A binder for this site on an IS110 family transposase from Paenibacillus has to recognize a chemically mixed surface. A helix, a stretch of strand and a loop present hydrocarbon and an aromatic ring alongside acids, bases and amides. The problem is to cover the nonpolar patches without depriving the polar groups of water or of a partner.

The target sequence is: MQPVVGIDVAKGISVIQAFIDRNEPYGRMKNLQHGEKGFEQLGELLETLKQASGVEPVVVLEATGHYHRSLTEYLKRSGWTHYIV

The starting nanobody (VHH) is: DVQLQESGGGSVQAGGSLTLSCTASGLDVEYYEMGWYRQAPGKERELIATIQDDGRTRYKDSVQGRFIITRDNTGDNTKSTVTLQMNRLKPEDTAVYYCNTFDLNELKKTWGQGTRVTVSS

In silico complex, binder last:
Amino acid sequence: MQPVVGIDVAKGISVIQAFIDRNEPYGRMKNLQHGEKGFEQLGELLETLKQASGVEPVVVLEATGHYHRSLTEYLKRSGWTHYIV
Amino acid sequence: DVQLQESGGGSVQAGGSLTLSCTASGLDVEYYEMGWYRQAPGKERELIATIQDDGRTRYKDSVQGRFIITRDNTGDNTKSTVTLQMNRLKPEDTAVYYCNTFDLNELKKTWGQGTRVTVSS
């Protein structure tokens, strides 16, 4: 099963929840600040999920308006698969 | 700040066993994961076994059934000791083994200095 990070994007901050398998949360729901530190934290989480599962994780973003641009630029630059819903 | 103290590495012949130990001090977070990574010469560091604060364990397929991770949190909430019992060791298990902690709130890892394990034919 492919790991997923669900992200609810807001202005300057996102709420994230990782799942390592179907219906199996990894860590707790938490806030992620947009910017270098927050994106490093997301990268650590994604790399850990990849290592733990052996499968490339997917990021699913739910965004209103245009607040997701810096996050999607980070994900593209870093090579992580993502979808905006 | 979390400090890690590792021990237990060394040399053993194939089929043998070793136990690695790691004590983490300064754990002041409620949600964390401890585990072991390893890095063989010329390869990337790989996660092999983890144990979460709730006791849930995960193993990489290549070590499942041979390695056992356990944790002892006796006494102080700011200290945790994990052990990795490595059985039926193979030459391909030769690597430097790194203990780590992963703070699941800050999404931040702290690494041990590494301990060498050598398995000869």

Residues are numbered sequentially along each chain, not by an antibody scheme. All structures and binding effects described here are computed, and none is measured. Each design makes one swap in the nanobody and is compared with the working design, the best up to that point.

R58H brings a large predicted loss. In the nanobody's CDR2, Arg58 lies against target Ile20 and forms a salt bridge with Glu24. Histidine has neither contact, instead touching target Ala52 and hydrogen bonding to its backbone. A shorter, mostly neutral side chain appears to be a poor substitute for the ion pair.

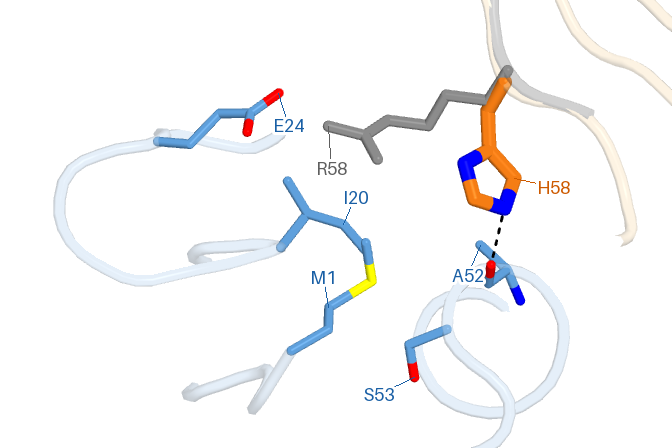
R58H, with the old side chain in gray, the new one in orange and target residues, including Ile20, Glu24 and Ala52, in blue. Only one of the repeated predictions is pictured each time, with dashes for its possible hydrogen bonds; the text follows the consensus of the predictions, so the two can differ.

F102D is computed to be highly unfavorable. Phe102, in CDR3, rests against target Tyr26, Glu44 and Thr48, spanning loop and helix. With aspartate, no reliable binding pose emerges. The swap removes a broad nonpolar face and would put a negative charge near Glu44, and either change could be costly.

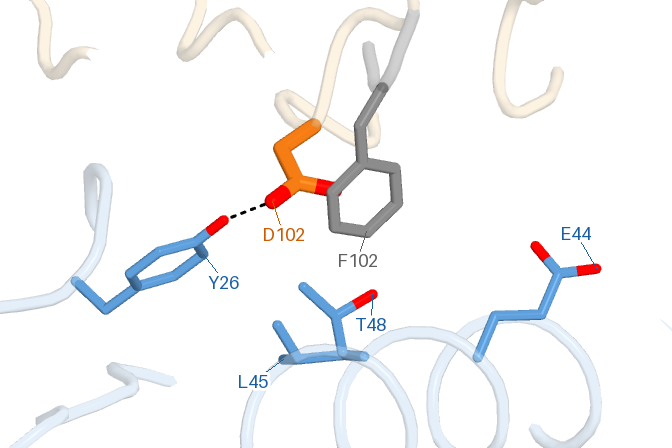
F102D with target Tyr26, Glu44, Leu45 and Thr48.

K109V scores far below the working design. CDR3's Lys109 runs along target Glu44 and Thr48 and hydrogen bonds to the threonine. The valine variant has no dependable pose. Valine branches close to the backbone, which may make it awkward beside the helix.

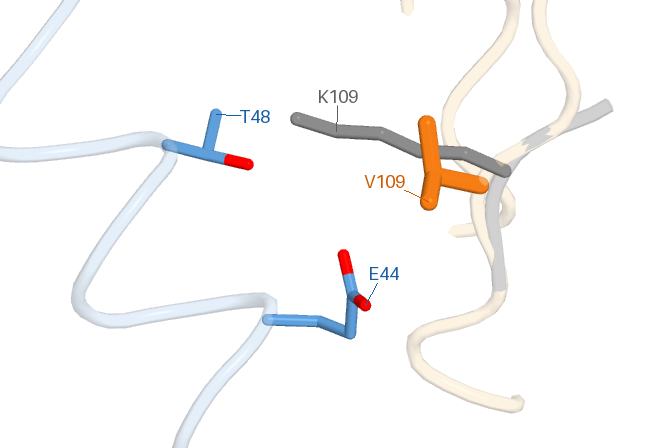
K109V beside target Glu44 and Thr48.

L107Y ranks about level with the working design. Leu107, also in CDR3, contacts target Lys30, Gln41 and Leu45. Tyrosine keeps these partners and reaches Ile16, while the neighboring nanobody Glu106 adds a hydrogen bond to Gln41. There is evidently room for a ring, but the extra contact brings no predicted advantage, and leucine stays.

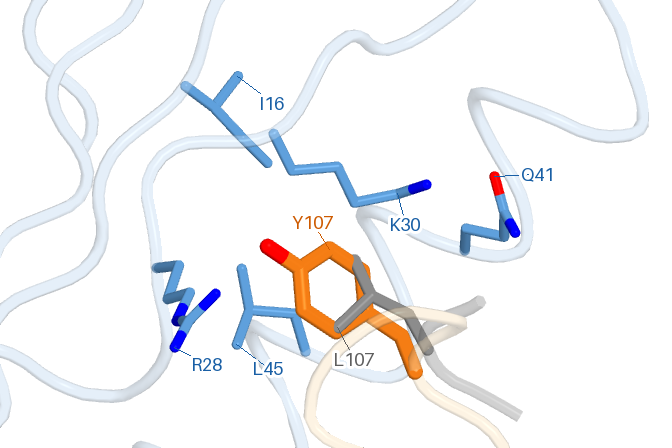
L107Y with target Ile16, Lys30, Gln41 and Leu45.

With F102S, the modelled interaction gets much weaker. The pose becomes uncertain once the ring that met target Tyr26, Glu44 and Thr48 is gone. Since serine is uncharged, repulsion is not needed to explain a loss here, and the missing nonpolar surface is a likelier common cause.

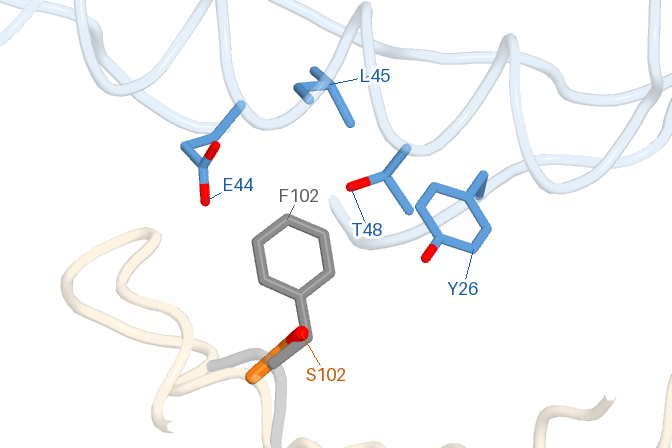
F102S laid onto the earlier design's pose, with target Tyr26, Glu44, Leu45 and Thr48.

K109A yields a predicted gain. Alanine gives up lysine's side-chain contacts with target Glu44 and Thr48, and a backbone hydrogen bond to Glu44 appears. Nanobody Phe102 now reaches target Leu45, and framework Tyr37 meets Gln51 and Ala52, while framework Arg45 and Leu47 let go of Gln51. The small side chain seems to let the nanobody settle differently against the helix. Since alanine also lacks lysine's charge, valine's trouble was probably one of shape. K109A is carried into the working design.

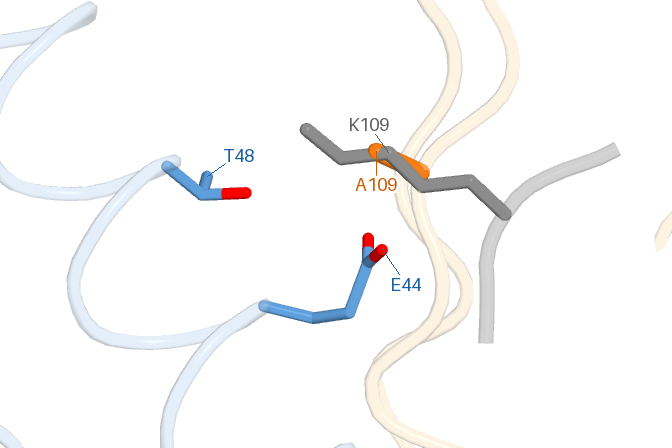
K109A beside target Glu44 and Thr48.

R58I ranks worse than this new working design. Isoleucine only grazes target Ile20 and cannot form the salt bridge with Glu24. Nanobody Arg56 gains a hydrogen bond to the backbone of target Pro25, but Ala109 loses its bond to Glu44. Hydrocarbon alone apparently cannot replace arginine's reach and charge.

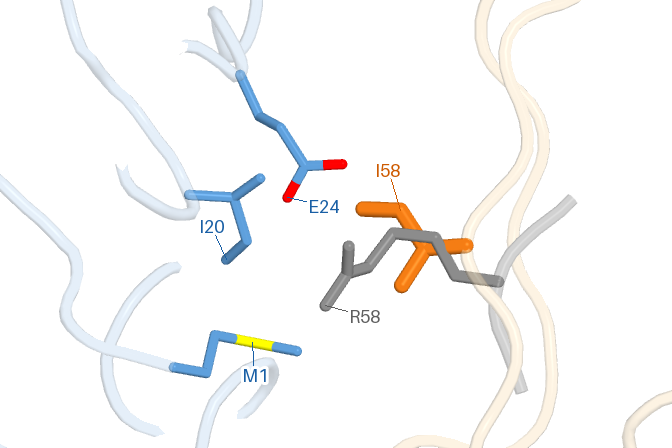
R58I with target Met1, Ile20 and Glu24.

For R58Y, the predicted loss is large. No trustworthy pose remains to show what becomes of the contacts with target Ile20 and Glu24. Tyrosine is long and can donate a hydrogen bond, but it is rigid and neutral. All three replacements are consistent with a need for a flexible cation here.

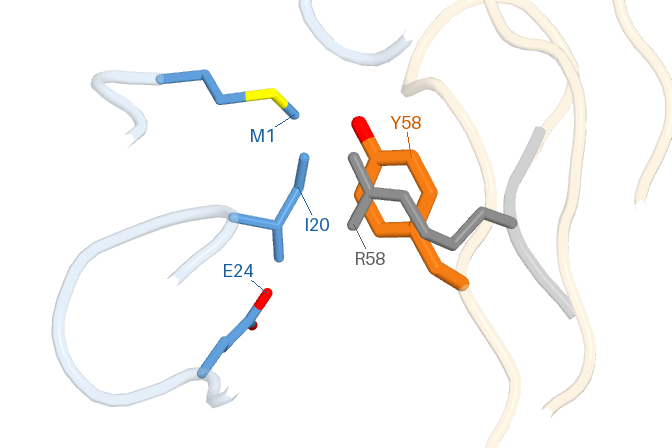
R58Y with target Met1, Ile20 and Glu24.

L107I is computed to be strongly unfavorable. In the working design, Leu107 lies against target Lys30 and Gln41, whereas its isomer gives no well-defined complex. The two are similarly hydrophobic, which points to geometry: isoleucine branches at the first side-chain carbon, while leucine and the tolerated tyrosine branch farther out.

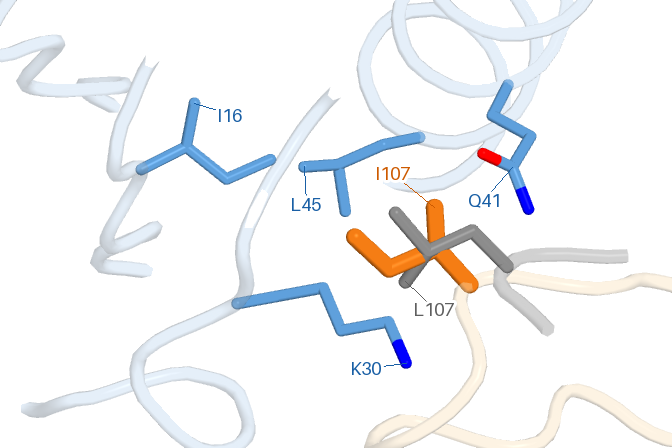
L107I with target Ile16, Lys30, Gln41 and Leu45.

F102H ranks far worse. The phenyl ring now touches target Tyr26, Glu44, Leu45 and Thr48, and the imidazole variant cannot be placed with confidence. Histidine is flat and aromatic but smaller and more polar, so a ring as such does not seem to be enough.

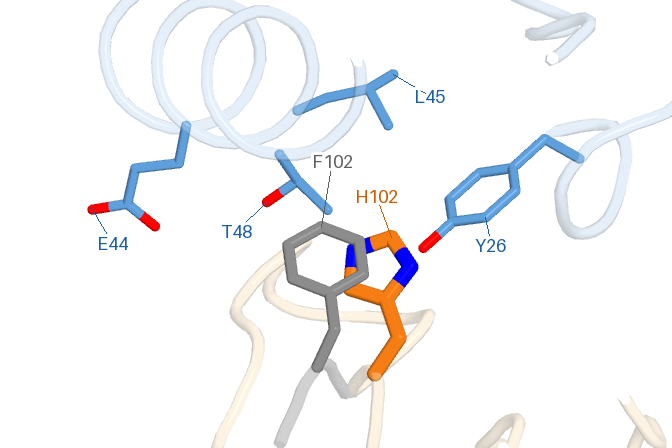
F102H with target Tyr26, Glu44, Leu45 and Thr48.

The modelled interaction weakens sharply with L107P. Leucine's fit against target Lys30 and Gln41 gives way to an unreliable pose. Proline shortens the side chain and constrains the main chain, which could disturb the backbone hydrogen bonds linking nanobody Asn105 to Lys30 and Glu106 to Gln41.

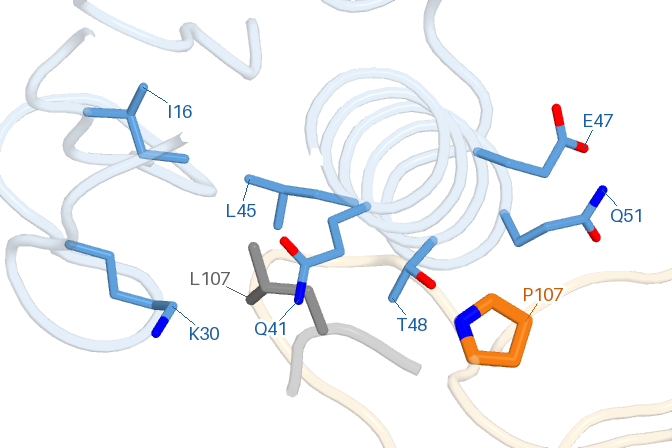
L107P laid onto the earlier design's pose, with target residues including Lys30, Gln41 and Leu45.

L104A scores well below the working design, by a large margin. CDR3's Leu104 covers Tyr26 and Gly27 in the target loop, and trimming it to a methyl group leaves the binding mode unresolved. Glycine has no side chain to offer, so the nanobody probably has to supply the bulk at this spot.

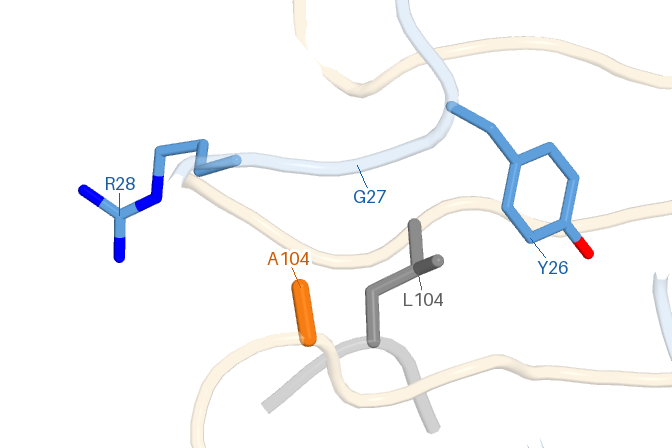
L104A with target Tyr26, Gly27 and Arg28.

E106I results in a predicted loss. Both glutamate and isoleucine at this CDR3 position keep the backbone hydrogen bond to target Gln41, and nanobody Tyr31 even gains a hydrogen bond to Arg28. The contacts do not explain the decline, though glutamate may suit a partly exposed position better.

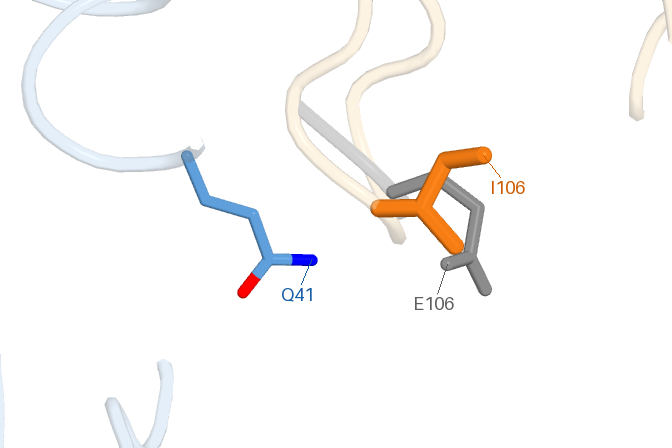
E106I beside target Gln41.

F102W is computed to be very unfavorable. Tryptophan gives no credible pose in place of the phenyl contacts with target Tyr26, Glu44, Leu45 and Thr48. The indole may be too large for the space between loop and helix. Together with the smaller, polar replacements, it suggests that both size and nonpolar character matter.

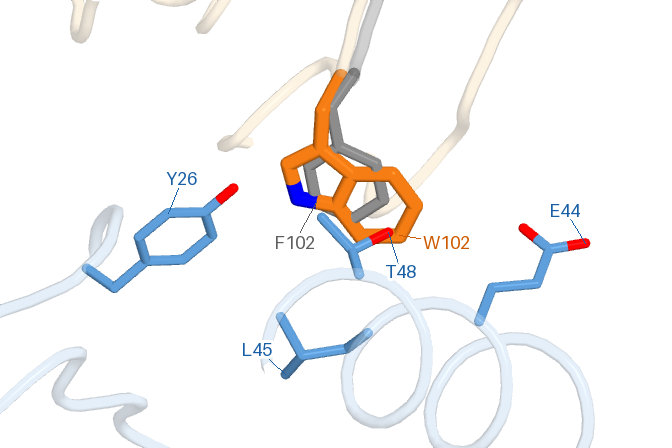
F102W with target Tyr26, Glu44, Leu45 and Thr48.

With L107R, the design ranks much worse. Where leucine sits against target Lys30 and Gln41, arginine yields no settled arrangement. It avoids early branching, but it would bring a positive charge near Lys30 and into a partly nonpolar patch, a plausible penalty.

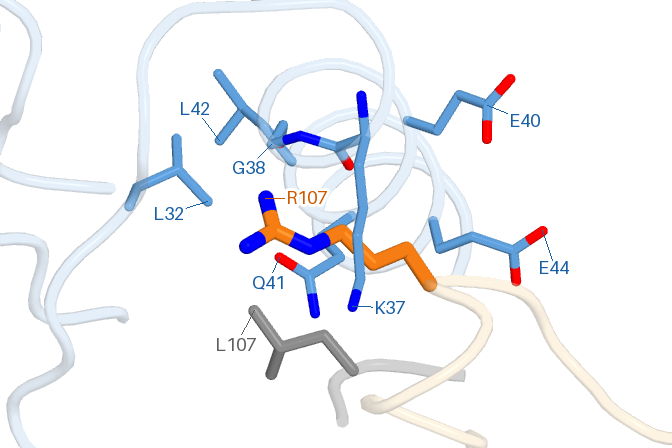
L107R laid onto the earlier design's pose, with target residues including Leu32, Gln41 and Glu44.

A109H makes the modelled interaction weaker. Histidine contacts target Thr48 and hydrogen bonds to it, but the backbone bond to Glu44 disappears. Nanobody Leu47 returns to target Gln51, Tyr37 leaves Ala52 and Phe102 leaves Glu44, while nanobody Glu30 gains a salt bridge with Arg28. This partly restores the arrangement seen with lysine, supporting the idea that a larger side chain prevents the fit that alanine allows.

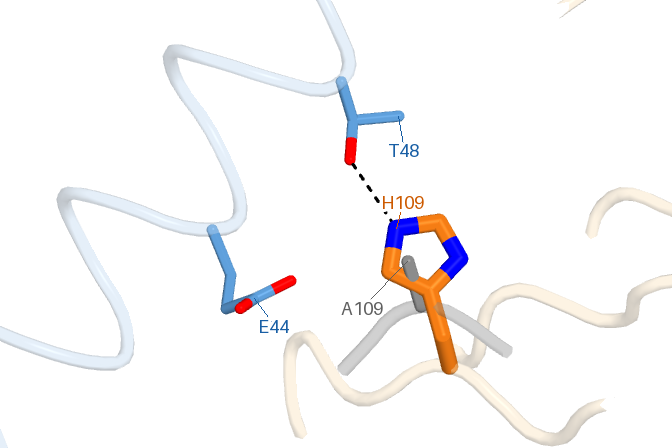
A109H beside target Glu44 and Thr48.

L104F scores above the working design. Phenylalanine covers the same target residues as leucine, Tyr26 and Gly27, and its broad, flat face probably matches the loop better. Nanobody Tyr31 gains a hydrogen bond to target Arg28 and Arg56 one to the Pro25 backbone, while Phe102 loses touch with Glu44. Each of these bonds has also appeared in a lower-ranking design, so the ring is the likelier source of the predicted gain. L104F joins K109A in the working design.

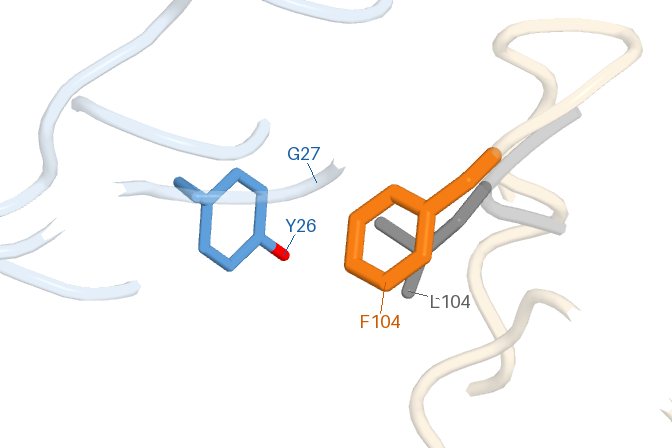
L104F with target Tyr26 and Gly27.

Q52F causes a large predicted loss. Gln52, in the nanobody's CDR2, only brushes target Tyr26, yet the phenylalanine variant has no convincing pose. So light a contact explains little, although the ring might crowd Tyr26 or disturb the nanobody's own loops.

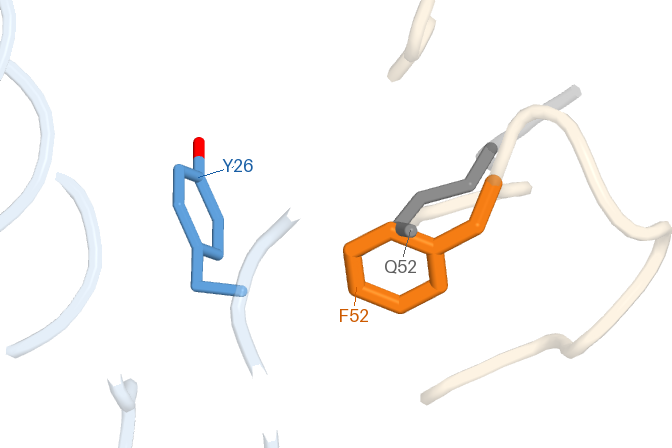
Q52F beside target Tyr26.

F104Y ranks far below the working design. Tyrosine still lies on target Tyr26 and Gly27, but nanobody Tyr31 loses its hydrogen bond to Arg28. That hardly accounts for so large a change, since the leucine version also lacked the bond. The added hydroxyl may be poorly accommodated, or lose water without finding a partner.

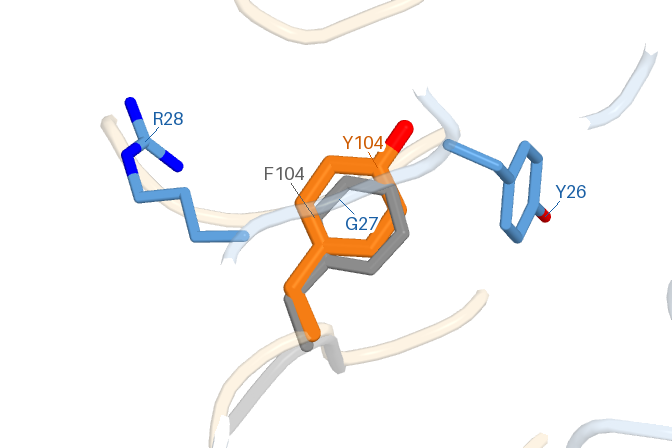
F104Y with target Tyr26, Gly27 and Arg28.

The best design overall carries L104F/K109A. It ranks better than the starting nanobody, and its interface is predicted with confidence.

Its sequence is: DVQLQESGGGSVQAGGSLTLSCTASGLDVEYYEMGWYRQAPGKERELIATIQDDGRTRYKDSVQGRFIITRDNTGDNTKSTVTLQMNRLKPEDTAVYYCNTFDFNELKATWGQGTRVTVSS

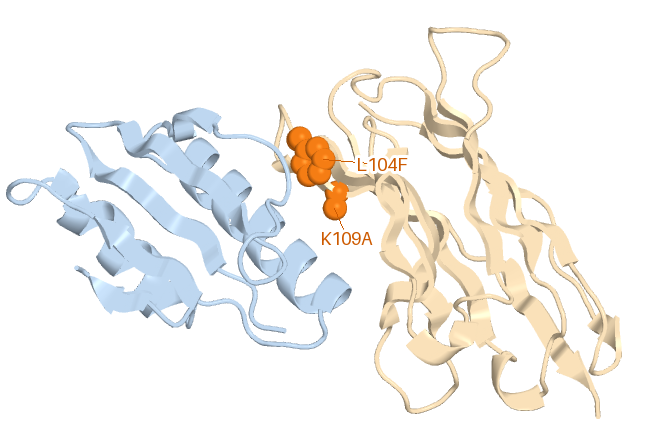
The whole final complex, with the target in pale blue, the nanobody in pale orange and the side chains changed by L104F/K109A as orange spheres.

For this target, the predictions favor a closely fitted nonpolar core supplied by CDR3. Nanobody position 102 wants phenylalanine against target Tyr26, Leu45 and Thr48, with smaller, polar and larger replacements all faring badly. Position 104 wants a broad nonpolar face over Tyr26 and Gly27, preferably phenylalanine and without tyrosine's hydroxyl. Position 107 takes leucine against Lys30 and Gln41, and tolerated tyrosine in the starting background, but early branching, proline and positive charge are disfavored. Position 109 does best with alanine, whose small size appears to permit the backbone bond to Glu44.

Around this core, the predictions favor keeping nanobody Arg58 to pair with target Glu24 and lie along Ile20, and retaining Glu106 and Gln52 over the hydrophobic replacements tried. The best model also has nanobody Tyr31 and Glu33 hydrogen bonded to target Arg28 and Tyr26, backbone bonds from Asn105 and Glu106 to Lys30 and Gln41, and framework Tyr37, Leu47 and Trp111 around Gln51 and Ala52, although most of these contacts are untested. Adding bulk or hydrophobicity for its own sake is best avoided, since the predicted gains come from matching each side chain to the space it occupies.